# Changing a minibinder against molybdenum cofactor guanylyltransferase protein B

The target is molybdenum cofactor guanylyltransferase protein B.

Target sequence: MKRKIIAFSGPSNSGKTTLITKIANKFIQEGLKILIIKHDPSDKAQFDFNGKDSFKFFQTGAEVMVLSPTRTTFFSHQQRNILESLKMIDDFDLCMVEGLKNLDLPRISVFCKKIDEDYFAFSNAIASYEKIEYKNLQWLDLNDLESICAYILKNAKNL

Starting binder: GELADLARAVPELVEAGEQFLDSPEFFAKVLRRMPGYLDTLSPHEREFLQAVVQTYEELRARGASEEEIARRTRAVGRRQVARVRALAAQ

The predicted pose of the binder on its target:
Amino acid sequence: MKRKIIAFSGPSNSGKTTLITKIANKFIQEGLKILIIKHDPSDKAQFDFNGKDSFKFFQTGAEVMVLSPTRTTFFSHQQRNILESLKMIDDFDLCMVEGLKNLDLPRISVFCKKIDEDYFAFSNAIASYEKIEYKNLQWLDLNDLESICAYILKNAKNL
Amino acid sequence: GELADLARAVPELVEAGEQFLDSPEFFAKVLRRMPGYLDTLSPHEREFLQAVVQTYEELRARGASEEEIARRTRAVGRRQVARVRALAAQ
Repeated sequence: MKRKIIAFSGPSNSGKTTLITKIANKFIQEGLKILIIKHDPSDKAQFDFNGKDSFKFFQTGAEVMVLSPTRTTFFSHQQRNILESLKMIDDFDLCMVEGLKNLDLPRISVFCKKIDEDYFAFSNAIASYEKIEYKNLQWLDLNDLESICAYILKNAKNL
Repeated sequence: GELADLARAVPELVEAGEQFLDSPEFFAKVLRRMPGYLDTLSPHEREFLQAVVQTYEELRARGASEEEIARRTRAVGRRQVARVRALAAQ
């Protein structure tokens, strides 16, 4: 079975998280299974709090898995690249990657404000409110979520 | 005009068709779950995808091998391109 992957880039507050969330909501509502991988180069992610049992278990150095009636949470000390991560989770139709700009993936760079041309060299499309015309780049209108979703379905890469 | 539009449509159809042929299972699920996706495609791309997915579904239902499915769906794709090329040549 072929699964699809596409990446998103943009500076802080560019709207990439908002756009990815809107796309994921739409695809999931329509029955696609979505995986999101977020690059966290500054190691800022936090999903657990001091005092919780899971937090205490994690502080021992153990790998921790929490089995809840509606979800599973996995806490790991192991650094993984995207290929290693995709070996852990394979039940999805489309993976959307936020960041990891050095990967050779089809990539949408998102600008809800000022467009930053530094992103053009590694982008296949620019999502912005202001139309752009630039050689070899597809403009995607941030006002038109359906067109962006159609672009993704047509242009995402096979894993 | 219309002939010029058809001539430009052939390269676009070939490019989109390769994506459709490379992932027939994915696009079969897309058409089942998101039938409005067809409205985002050009008429020739729509016809191409519908023909490929219909062939894929029929062959899978019969238990055809992956090799036969790939061969038969690519043959369908070639026929779709040939039809549009013939129209462009009129």

None of these binders has been made or tested; all structures and binding effects are predictions.

## K29R/E45D

Binder K29 lies against target L32 and forms a salt bridge with D93, while binder E45 pairs with target K154. Is K29R/E45D something I'd regret ordering?

Result: Probably; predicted binding gets much worse.

The mutant has no reliable placement on the target. Both charges are preserved, so side-chain length or shape may matter at one or both positions.

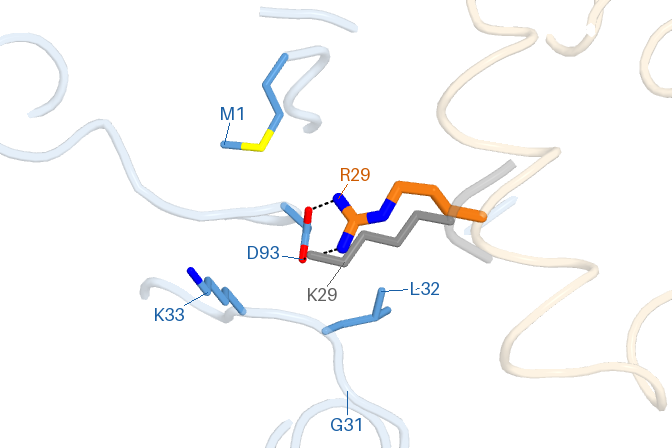
K29R near target L32 and D93, with the old side chain gray, the new one orange and target residues blue. Each close-up shows one of several predicted models, with close polar atoms joined by dashes; the text counts only contacts that most of the models share.

## K29I/T40W

Binder K29 pairs with target D93, and T40, in the binder's third helix, touches target A150. Suppose K29I/T40W is introduced. What happens to binding?

Result: It is predicted to weaken.

No clear binding arrangement emerges. Losing the salt bridge or crowding target A150 with tryptophan could be responsible.

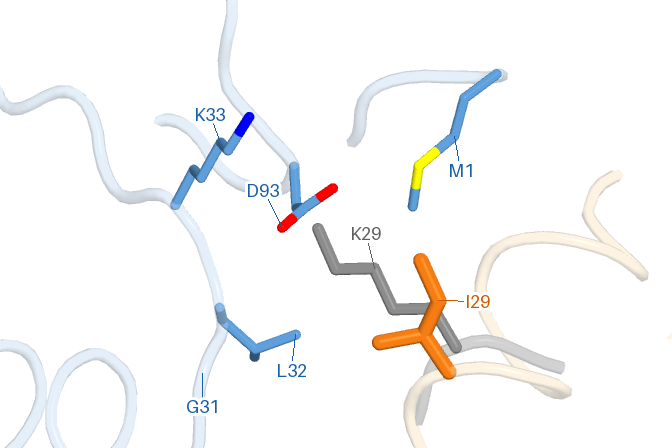
K29I beside target L32 and D93.

## S23F/E25F/K29E

Binder loop residue S23 hydrogen-bonds to target K4 and N158. In the second helix, E25 touches target M1 and K29 pairs with target D93. What's the verdict on S23F/E25F/K29E?

Result: Unfavorable, with weaker predicted binding.

The new contacts are uncertain, but phenylalanine cannot replace serine's hydrogen bonds, and glutamate may repel target D93.

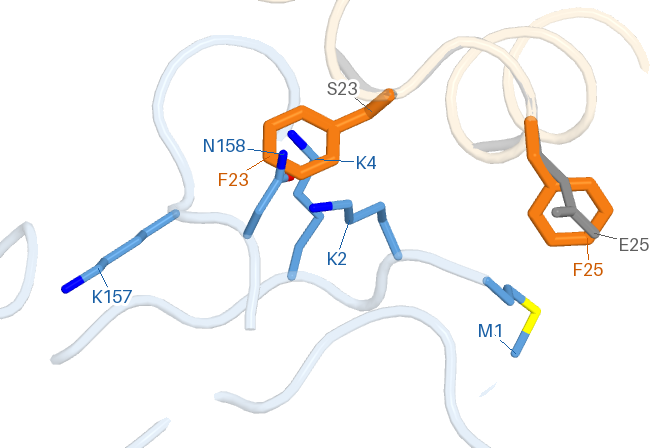
S23F and E25F laid onto the earlier pose, near target M1, K4 and N158.

## F26W/R33G/E45D

In the binder's second helix, F26 rests against target K4, D93 and L153, and R33 against target E30. Binder E45 pairs with target K154. Is binding lower or higher after F26W/R33G/E45D?

Result: Lower, in the prediction.

The mutant finds no convincing fit. Glycine may loosen the helix, though the three changes cannot be separated here.

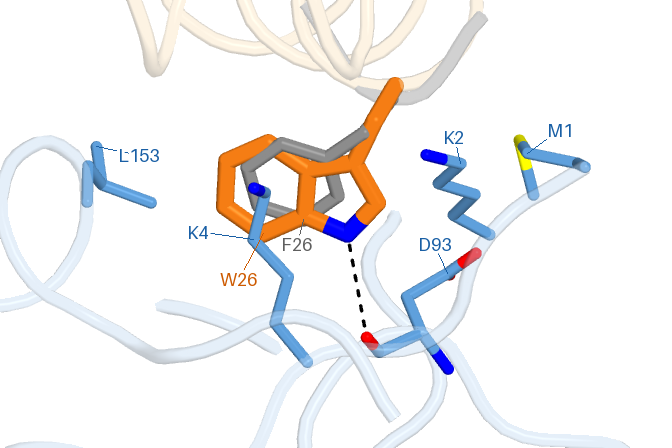
F26W among target K4, D93 and L153.

## S23G/F26P

Binder S23 and F26 both contact target K4, and F26 also reaches target D93 and L153. If the S23G/F26P mutant were made, would it lose grip?

Result: Yes, its predicted grip loosens greatly.

Where it would sit is unclear. Glycine removes a hydrogen-bonding group, while proline removes the aromatic ring and may distort the helix.

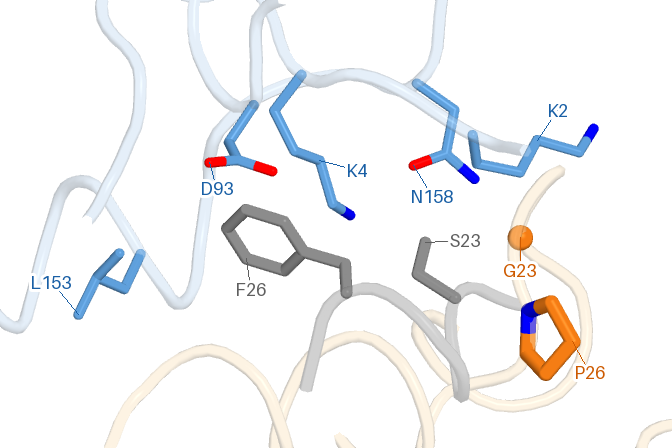
S23G and F26P overlaid on the earlier pose, near target K4, L153 and N158.

## S23D/F26H/R33N

Binder S23 hydrogen-bonds to target K4 and N158, F26 covers target L153, and R33 touches target E30. Would I regret ordering S23D/F26H/R33N?

Result: Probably; computed binding is far weaker.

There is no dependable complex to inspect. One possibility is that histidine is too small and polar to cover the leucine well.

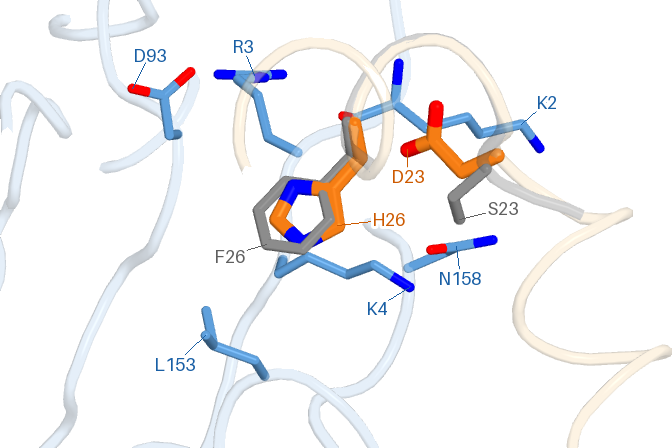
S23D and F26H placed on the earlier pose, near target K4, D93 and L153.

## Q19M/E25G

Q19, in the binder's first helix, only grazes target K4, K154 and A156. Binder E25 touches target M1. Suppose we introduce Q19M/E25G. How does binding respond?

Result: Little change is predicted, and the starting design remains the running best.

Binder M19 meets target N155. Binder G25 nearly loses target M1, but K29 picks up that contact, so gains and losses may cancel.

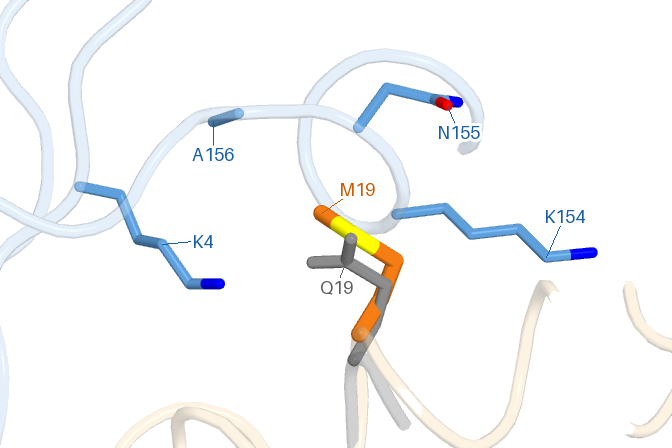
Q19M near target K154, N155 and A156.

## F26M/E45P

Binder F26 sits against target K4, D93 and L153, while E45, in the fourth helix, pairs with target K154. What's the verdict on F26M/E45P?

Result: Unfavorable, with much weaker predicted binding.

The mutant cannot be positioned with confidence. It gives up both a ring and a salt bridge, and proline may also disturb the helix.

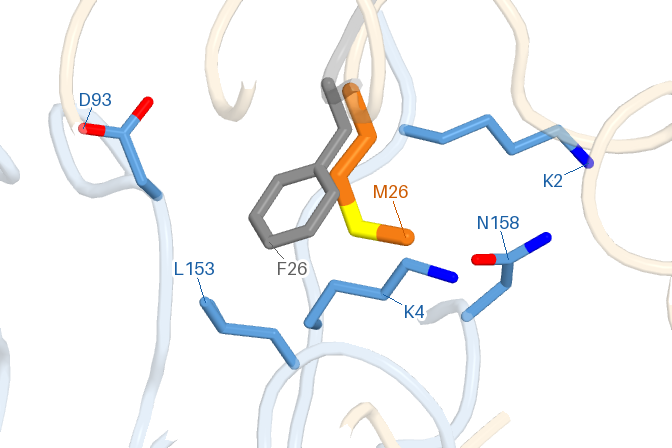
F26M superimposed on the earlier pose, near target K4, D93 and L153.

## K29E/M34E/Y37D

Binder K29 pairs with target D93. Its loop residue M34 touches target F27, E30 and L153, and its Y37 covers target A150 and L153. Does K29E/M34E/Y37D leave binding lower or higher?

Result: Far lower, as modelled.

No trustworthy arrangement appears. The new acids may repel target E30 and D93 while stripping nonpolar cover from L153.

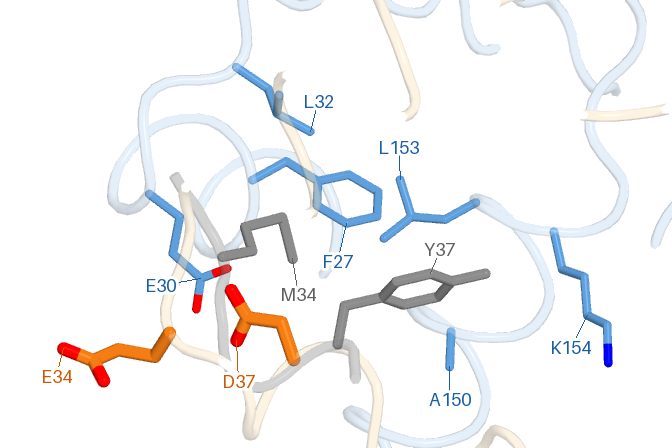
M34E and Y37D laid onto the earlier pose, near target F27, E30, A150 and L153.

## F26W

Binder F26, which contacts target K4, D93 and L153, now changes alone. Would the F26W mutant lose grip?

Result: No, its predicted grip stays about the same. The change is not carried forward.

Binder W26 keeps those neighbors and hydrogen-bonds to the backbone of target L153. Binder F27 gains target K154 and R33 bonds to target G31's backbone, but K29 loses target L32. A larger ring apparently fits, which points to R33G or E45D in the earlier triple mutant.

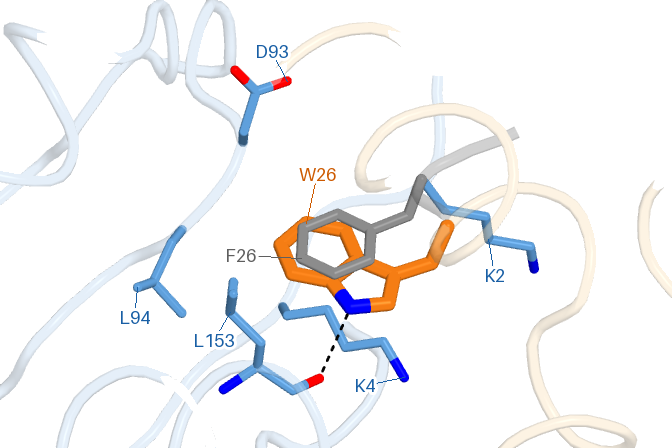
F26W beside target K4, D93 and L153.

## E18G/M34K/T40H

Binder E18 has no lasting target contact. Binder M34 touches target F27, E30 and L153, and T40 touches target A150. Is E18G/M34K/T40H an order I'd regret?

Result: No, predicted binding improves greatly. This mutant becomes the running best.

Binder K34 still touches target L153 and forms salt bridges with E30 and E146. Binder H40 contacts target E146 as well as A150. Lysine plausibly suits this spot because its carbon chain covers the leucine while its charged tip reaches the acids, though no change is tested alone.

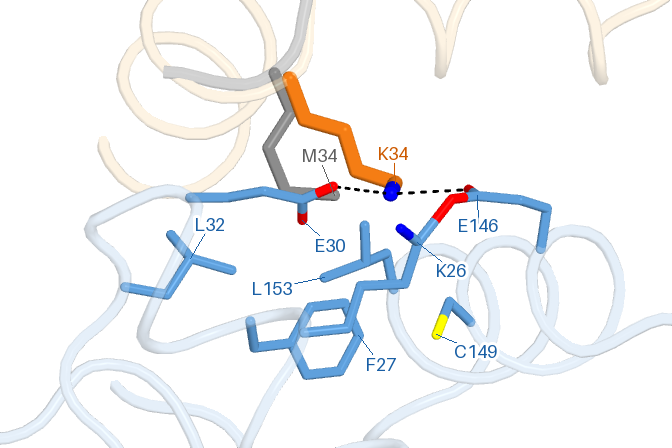
M34K among target E30, E146 and L153.

## R33I/Y37R

In the new running best, R33 only brushes target E30 and G31, while Y37 covers target A150 and L153. Suppose R33I/Y37R goes in. What happens to binding?

Result: It is expected to weaken sharply.

The binder's placement becomes unreliable. As with the earlier aspartate, a charge at position 37 may be a poor match for this nonpolar patch, although R33I could contribute.

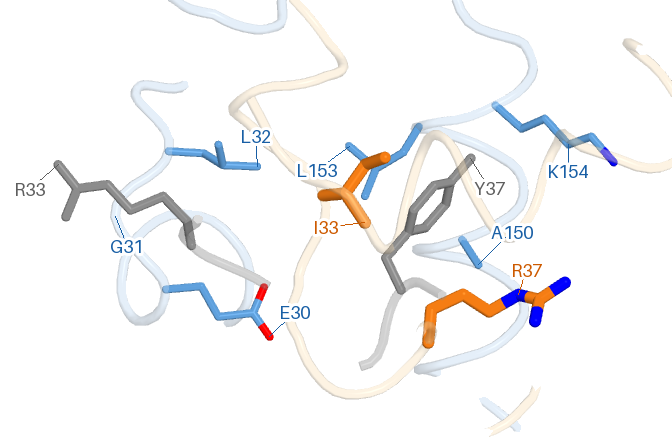
R33I and Y37R overlaid on the earlier pose, near target E30, A150 and L153.

## Y37F

Y37, in the binder's third helix, lies over target A150 and L153. What's the verdict on Y37F, which removes its hydroxyl?

Result: Favorable: predicted binding improves, and Y37F joins the running best.

Binder F37 keeps both contacts and adds target K154, although binder D22 loses a backbone hydrogen bond to target N158. A fully nonpolar ring probably better suits alanine, leucine and the carbon stem of lysine.

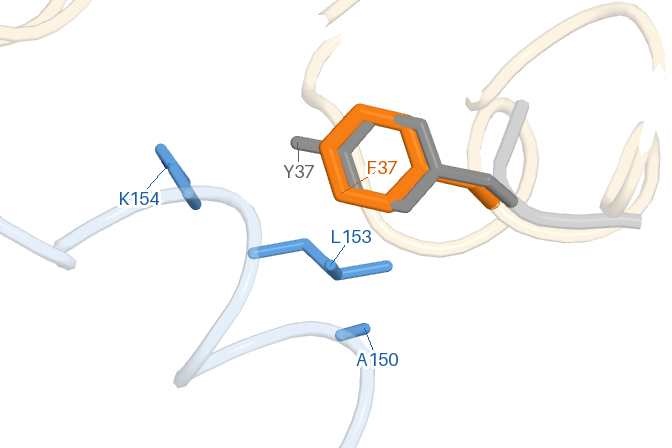
Y37F against target A150, L153 and K154.

## E25Y

In the running best, E25 touches target M1 and hydrogen-bonds to its backbone. Is binding lower or higher after E25Y?

Result: Much lower, according to the prediction.

Binder Y25 still touches target M1 but loses the hydrogen bond. That may contribute, yet E25G was tolerated alongside Q19M in the starting design, so the contacts don't fully explain the drop.

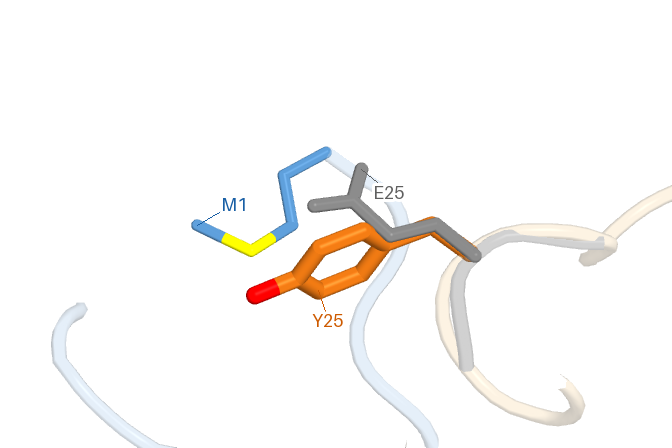
E25Y next to target M1.

## F27I

F27, in the binder's second helix, leans on target L153. If the F27I mutant were made, would its grip slip?

Result: Yes, its modelled grip loosens greatly.

No well-defined complex results. Isoleucine is also nonpolar, so this position probably needs the reach or flat shape of a ring.

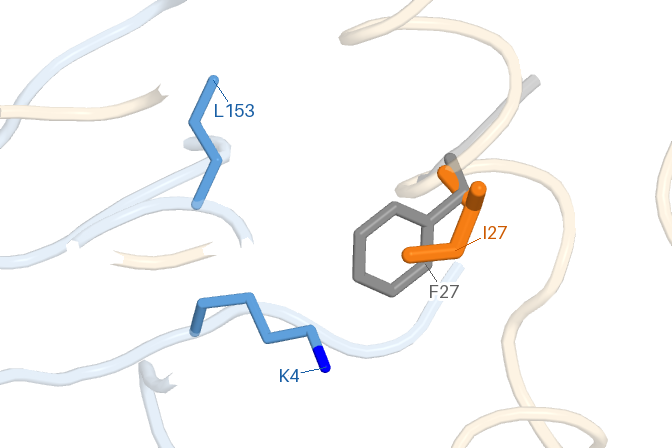
F27I placed on the earlier pose, near target K4 and L153.

## F26W/F27Y

Binder F26 now contacts target M1, K4, D93 and L153, and binder F27 touches target L153. Would I regret ordering F26W/F27Y?

Result: No, predicted binding improves, and both changes are kept.

Binder W26 rests on target K4 and L153 and hydrogen-bonds to D93's backbone. Binder Y27 touches target K4 and bonds to L153's backbone. Binder D22 and S23 gain contacts with target K2, while E25 loses its bond to target M1.

Rings that also donate hydrogen bonds seem to suit this site. F26W alone was neutral in the starting design, so the gain may come from F27Y or the combination.

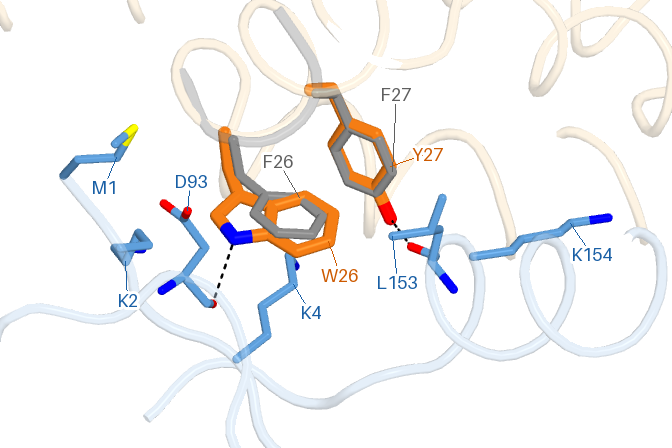
F26W and F27Y near target K4, D93 and L153.

## What this target wants from a binder

The best design overall carries E18G/F26W/F27Y/M34K/Y37F/T40H and is predicted to bind far better than the start.

Final binder: GELADLARAVPELVEAGGQFLDSPEWYAKVLRRKPGFLDHLSPHEREFLQAVVQTYEELRARGASEEEIARRTRAVGRRQVARVRALAAQ

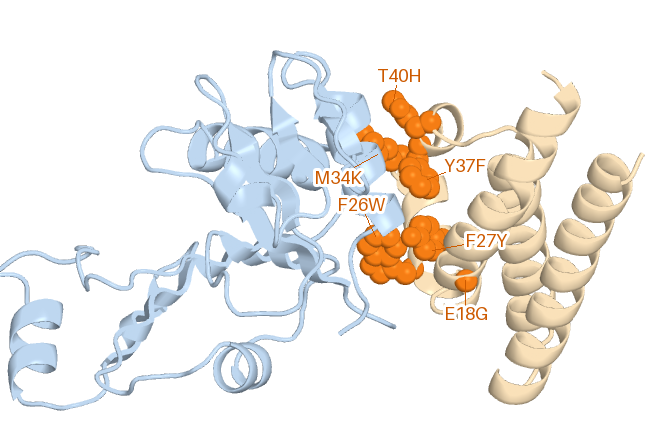
The final complex, with the target pale blue, the binder pale orange and changed side chains as orange spheres.

The predictions favor aromatic rings at binder positions 26, 27 and 37, gathered around target L153. Together, W26 and Y27 add hydrogen bonds to the target backbone, while position 37 does best with plain phenylalanine. Binder V30, never varied, adds nonpolar contact.

Around that core, the favored design matches charges: binder K34 with target E30 and E146, binder K29 with target D93, and binder E45 with target K154. Binder S23 hydrogen-bonds to target K4, and H40 lies against target E146, S147 and A150. These positions change only in combinations, so their individual worth is uncertain.

The predictions argue most directly against isoleucine at binder position 27 and tyrosine at 25. Combined changes also suggest avoiding a charge at 37, acids at 29 and 34, and proline in the contacting helices.